The binder covers a mixed surface on a monooxygenase from Thermobifida fusca: an acidic stretch at the start of the sequence shown, a hydrophobic loop between two strands, and a tail ending in a short helix.

Target sequence: MGDDEEEYHGTVTAVFDETEVTVTAHLAGHFDPLSGEYRWTGRLVADPELDRLFRQGQRAVLLRTPEGYAGKGELVEVNVWGGYRVRGRGRPPFAVPELSAEEI

Starting minibinder, 88 residues: SSPLEEKLKRIKEEAKNMNLEEVKEFLRKKGYRFYAKKYTVNEEEWEEMVRNAKRGKPPSQWFFIRRPYIDKDGRTRYRVIYVSFYRR

All structures and binding effects here are inferred by computation, not observed. Changes are always in the binder, and each variant is built from and compared with the best design so far.

What does F34N/M49N do, given that binder F34 grazes target D3 and M49, in helix 3, rests on target P33 and L34?

Prediction: Binding is computed to be much weaker, and the variant cannot be placed reliably. Removing hydrophobic cover from the target loop may be responsible, though neither change is isolated.

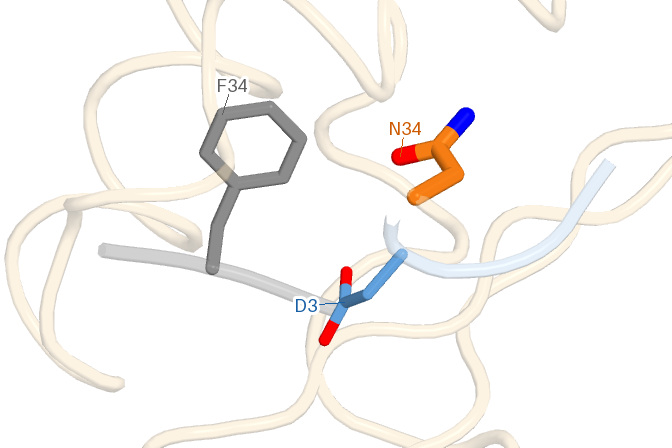
F34N near target D3, overlaid on the earlier pose, with the old side chain gray, the new orange and the target blue. Throughout, dashed lines are the polar contacts of just the one model drawn; a bond that most other predictions lack is treated as absent in the text.

What about R33N/R87M, which replaces loop arginines paired with target E5/E7 and E103, respectively?

Prediction: There is little difference. Binder N33 has no lasting contact, while M87 still touches target E103. These salt bridges may contribute little net energy.

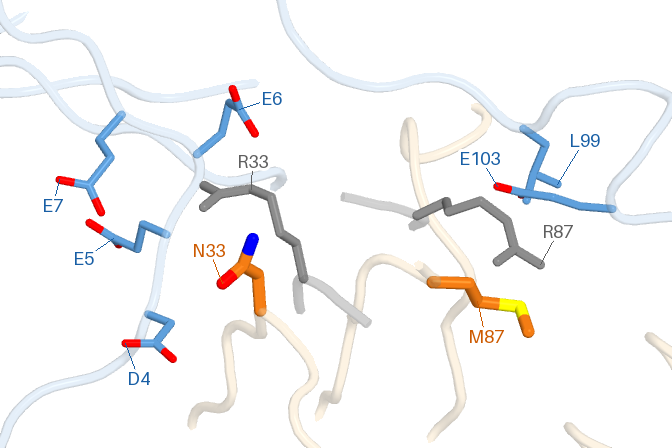
R33N/R87M with target E5, E7 and E103.

Binder Y86, in strand 3, hydrogen-bonds to target E7 and touches P97. How does Y86H/R87Y fare, also replacing the partner of target E103?

Prediction: The pair is neutral, so the starting design stays. Binder H86 bonds to target E6 instead, and Y87 makes no stable contact. New contacts along the acidic stretch may compensate.

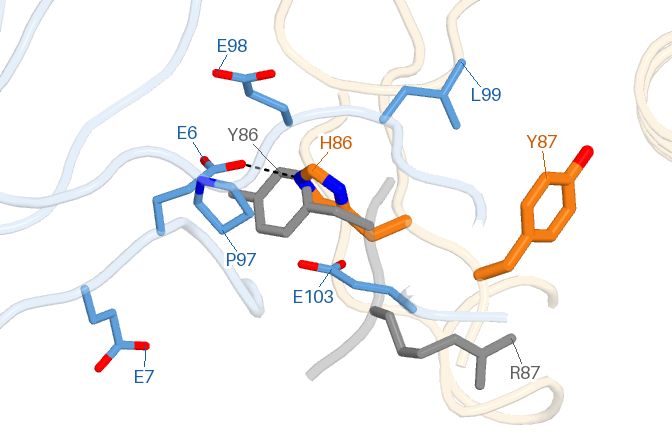
Y86H/R87Y with target E6, E7, P97 and E103.

What follows from Y32L/P59V, where binder loop residue Y32 has no regular partner and P59 brushes target E98?

Prediction: This is a large predicted gain, and both changes carry forward. Binder L32 meets target I104, and V59 meets target F31. Helix 1 adds contacts to the tail, although binder Y86 loses its partners. Burying hydrophobic surface at two sites plausibly explains the gain.

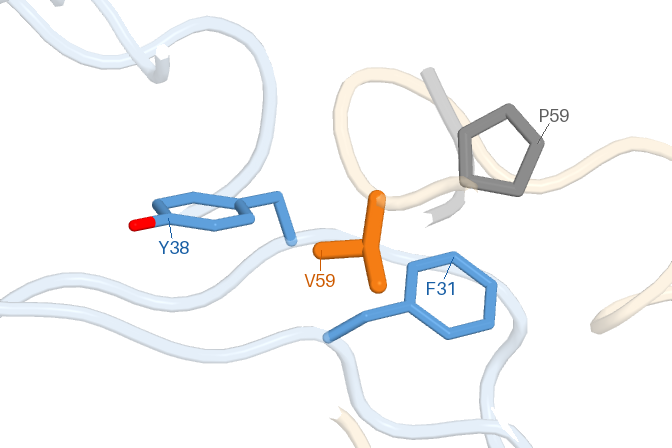
P59V with target F31 and Y38.

Does K57A/R87K matter, with binder loop residue K57 unengaged and R87 now against target P97 and E103?

Prediction: Computed binding holds level. Binder A57 reaches target F31, and K87 preserves the salt bridge, as its positive charge would suggest.

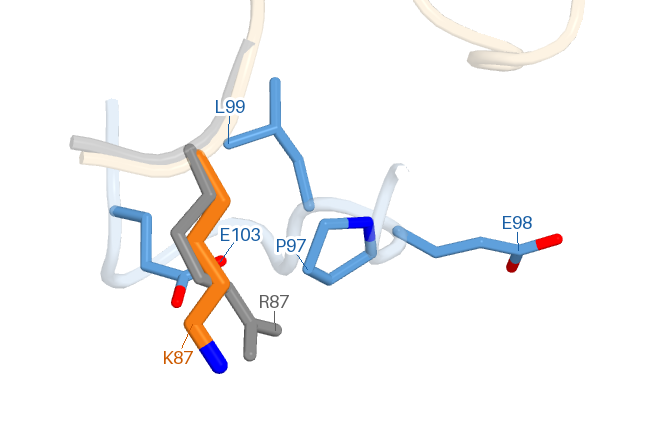
R87K with target P97 and E103.

Binder E45, in helix 3, skims target L34, and F85, in strand 3, skims target L99. What comes of E45D/F85W?

Prediction: The variant is predicted to bind far worse, although both new side chains settle against those same neighbours. Tryptophan might be too bulky here, but the contacts give no clear explanation.

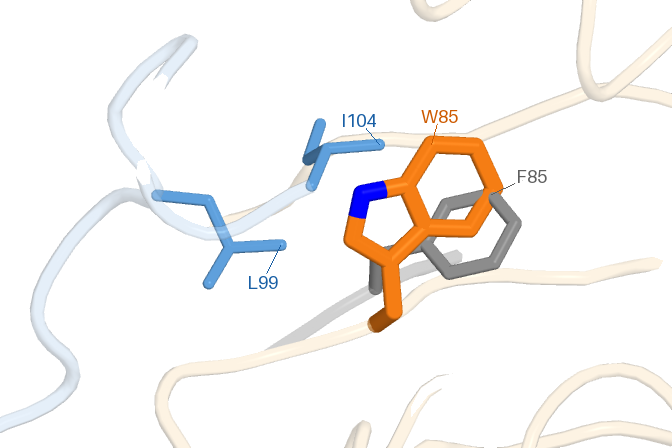
F85W with target L99 and I104.

How about Y35F/R87K, altering a strand 1 tyrosine hydrogen-bonded to target H30 and the arginine paired with target E103?

Prediction: The result is essentially unchanged. Binder F35 still lies against target H30 and K87 keeps the salt bridge, suggesting that the tyrosine's hydroxyl is dispensable.

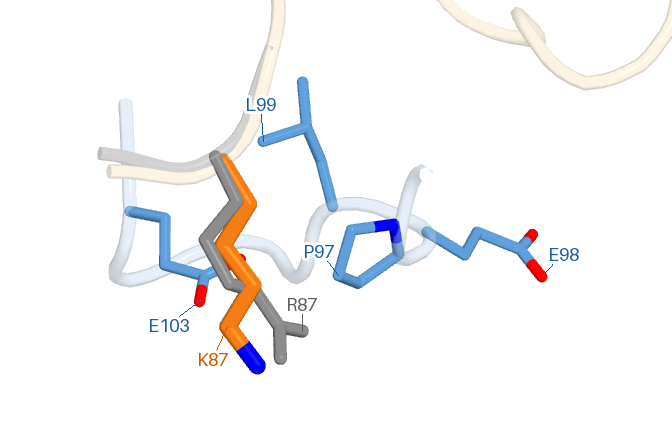
R87K beside target P97, L99 and E103.

Binder L4, in helix 1, contacts target S100, A101 and I104, while Y82, in strand 3, covers target F31 and P33. What does L4S/Y82K bring?

Prediction: A large predicted loss follows, with no dependable model of the complex. A small polar group and a charge are probably poor substitutes at these hydrophobic patches.

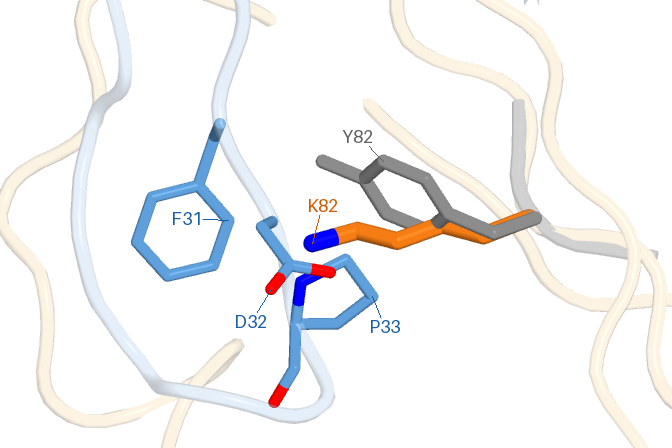
Y82K overlaid on the earlier pose, with target F31, D32 and P33.

In binder strand 1, Y39 hydrogen-bonds to target D32 and covers P33 and L34, while V41 just reaches target L34. What about Y39L/V41F?

Prediction: The pair is computed to be strongly unfavorable. Both new residues touch only target L34, and binder N52 lets go of target P33. Leucine cannot supply tyrosine's hydrogen bond, which may help position the target loop.

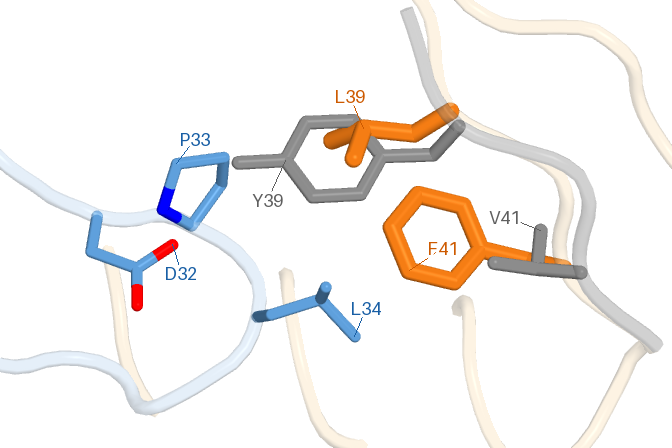
Y39L/V41F with target D32, P33 and L34.

What happens with K7N/M49R, where binder K7, in helix 1, holds target A101 and I104, and M49 covers target P33 and L34?

Prediction: Modelled binding is much weaker. Binder N7 retains its contacts, but R49 leaves target P33, as does binder F64, and the bond to target D32 disappears. Charge beside the hydrophobic loop is the likelier cause.

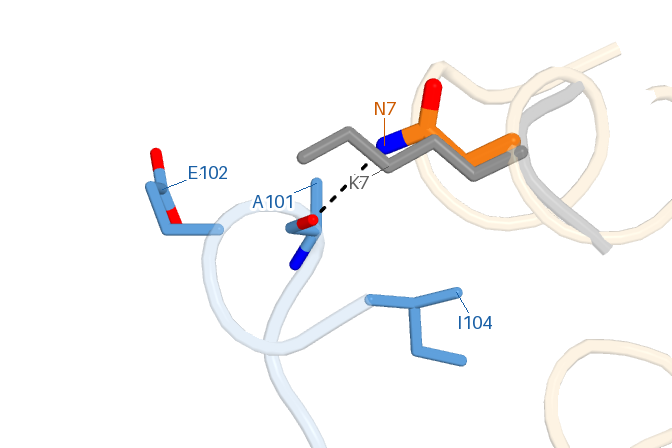
K7N with target A101, E102 and I104.

Binder R33 bonds to the backbone of target E5 and pairs with E7, while F34 skirts target D3 and D4. How does R33H/F34Y compare?

Prediction: It is predicted to bind far worse. Binder H33 contacts target E5 without the salt bridge, Y34 has no persistent partner, and R87 loses its bridge too. Since R33N was tolerated earlier, losing arginine 33 seems an incomplete explanation.

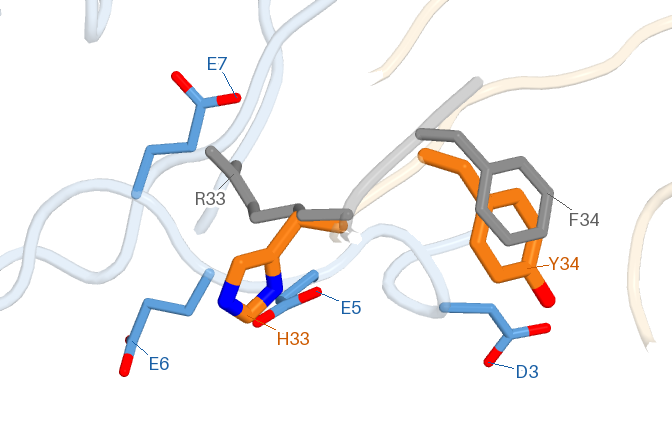
R33H/F34Y with target D3, E5 and E7.

What of P58Y/F85I, with binder loop residue P58 against target V96 and F85 at the edge of target L99?

Prediction: Computed binding is stronger, and both changes are kept. Binder Y58 spans target Y38, R91, P92 and V96, while I85 fits against target L99. The broad ring probably covers surface that proline could not, though isoleucine may contribute.

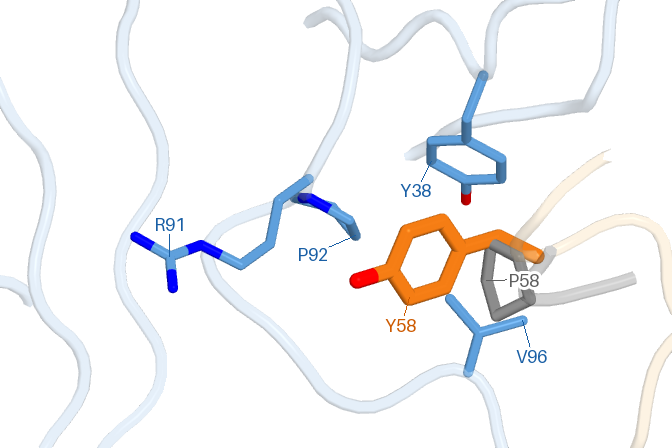
P58Y with target Y38, R91, P92 and V96.

Binder L32 touches target I104, and F34 now lies along target G2 and D3, bonding backbone to backbone with D3. What does L32Q/F34H do?

Prediction: It gives a predicted loss. Binder Q32 still reaches target I104, but H34 loses the backbone bond and only brushes the acidic stretch. Both positions may prefer nonpolar side chains.

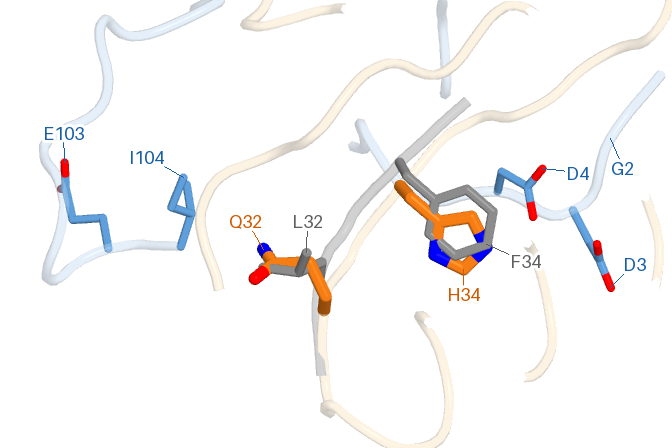
L32Q/F34H with target G2, D3 and I104.

Binder E48, in helix 3, grazes target P33, and Q61, in strand 2, leans on target L99. How does E48R/Q61G fare?

Prediction: The pair is computed to be favorable and joins the best design so far. Neither new residue makes much contact, but binder S60 now touches target E98 and bonds to the backbone of target L99. Glycine may let its neighbour approach, and arginine may suit the target's negative charge.

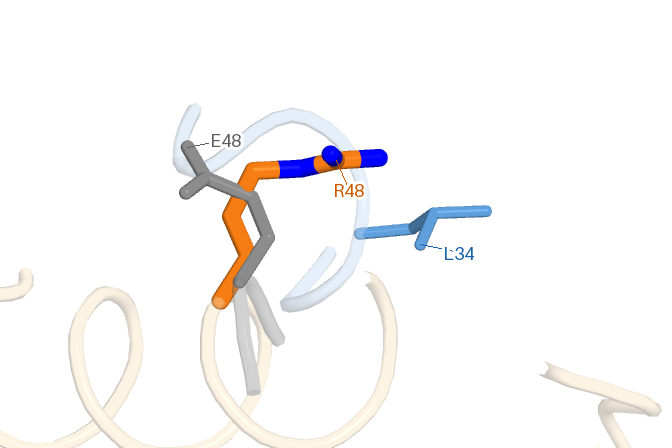
E48R with target L34.

What if M49F/V59L enlarges the binder side chains covering target P33/L34 and F31?

Prediction: Computed binding stays about the same. Both keep their partners, suggesting that these sites accept more than one hydrophobic shape.

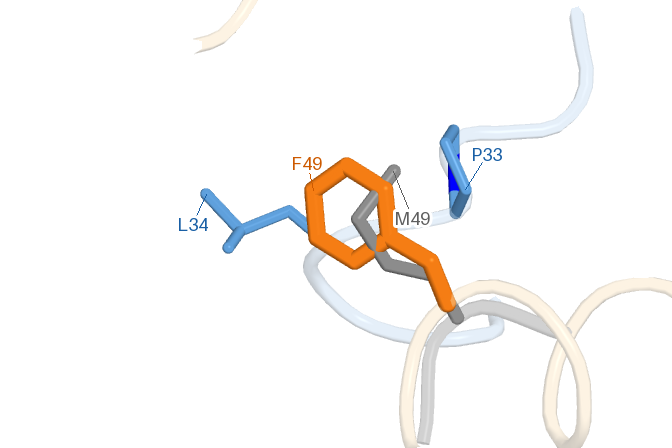
M49F with target P33 and L34.

And R28F/G56R, where binder R28, in helix 2, lightly touches target G2 and loop residue G56 skims target F31?

Prediction: Modelled binding is weaker. Neither replacement holds a contact, and binder R48 gains a bond to the backbone of target L34, so the contacts leave the loss unexplained.

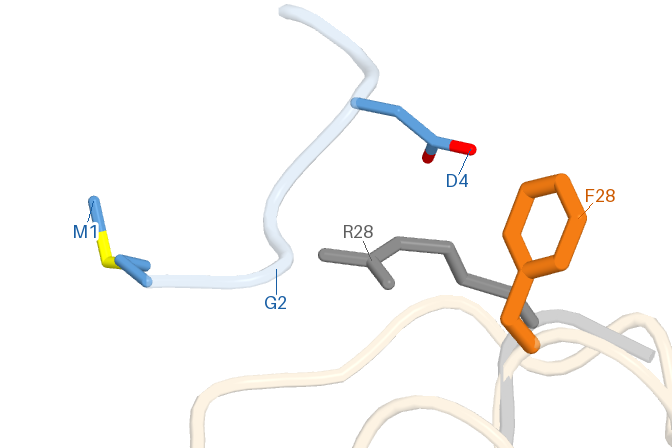
R28F with target M1, G2 and D4.

Binder L4 now meets target L99, A101 and I104, while Y86 touches target H30 and V96 and bonds to the backbone of F31. What comes of L4H/Y86K?

Prediction: The pair is computed to be unfavorable. Binder H4 retains only target A101, while K86 forms salt bridges with target D4 and E7 and bonds to the backbone of G29. These polar contacts apparently do not repay the lost packing.

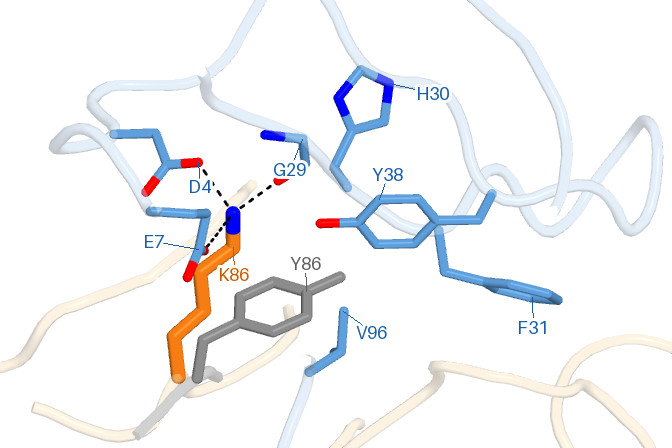
Y86K with target D4, E7, G29, H30 and V96.

The best design overall carries Y32L/P59V, P58Y/F85I and E48R/Q61G, and is predicted to bind far better than the start.

Final sequence: SSPLEEKLKRIKEEAKNMNLEEVKEFLRKKGLRFYAKKYTVNEEEWERMVRNAKRGKYVSGWFFIRRPYIDKDGRTRYRVIYVSIYRR

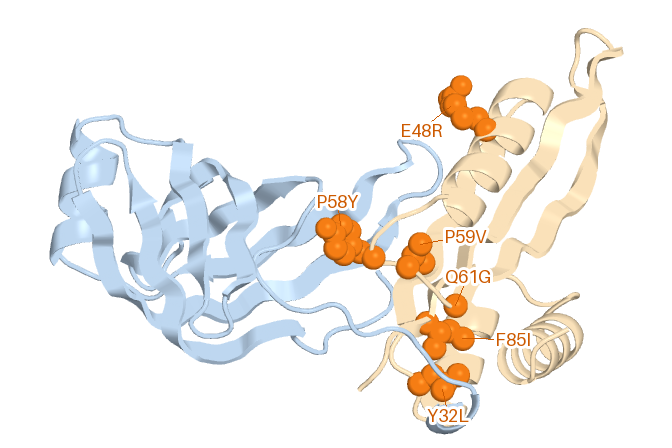
The final complex, with the target pale blue, the binder pale orange and changed side chains as orange spheres.

The predictions favor hydrophobic cover over two target regions. Around target F31 to L34, the binder uses tyrosines at 39 and 82, phenylalanine at 64, methionine or phenylalanine at 49, and valine or leucine at 59, with hydrogen bonds from Y39 and N52. Along the target's tail, it uses leucines at 4 and 32, isoleucine at 85 and tyrosines at 58 and 86, with S60 bonding beside a flexible G61. Binder F34 lies along the acidic stretch.

Binder position 87 and the hydroxyl at 35 appear more forgiving. Although changes came in pairs, the predictions argue against polar or charged replacements at 4, 32, 34, 49 and 82, and for caution with histidine at 33, leucine at 39, tryptophan at 85 and any trade of packing for salt bridges.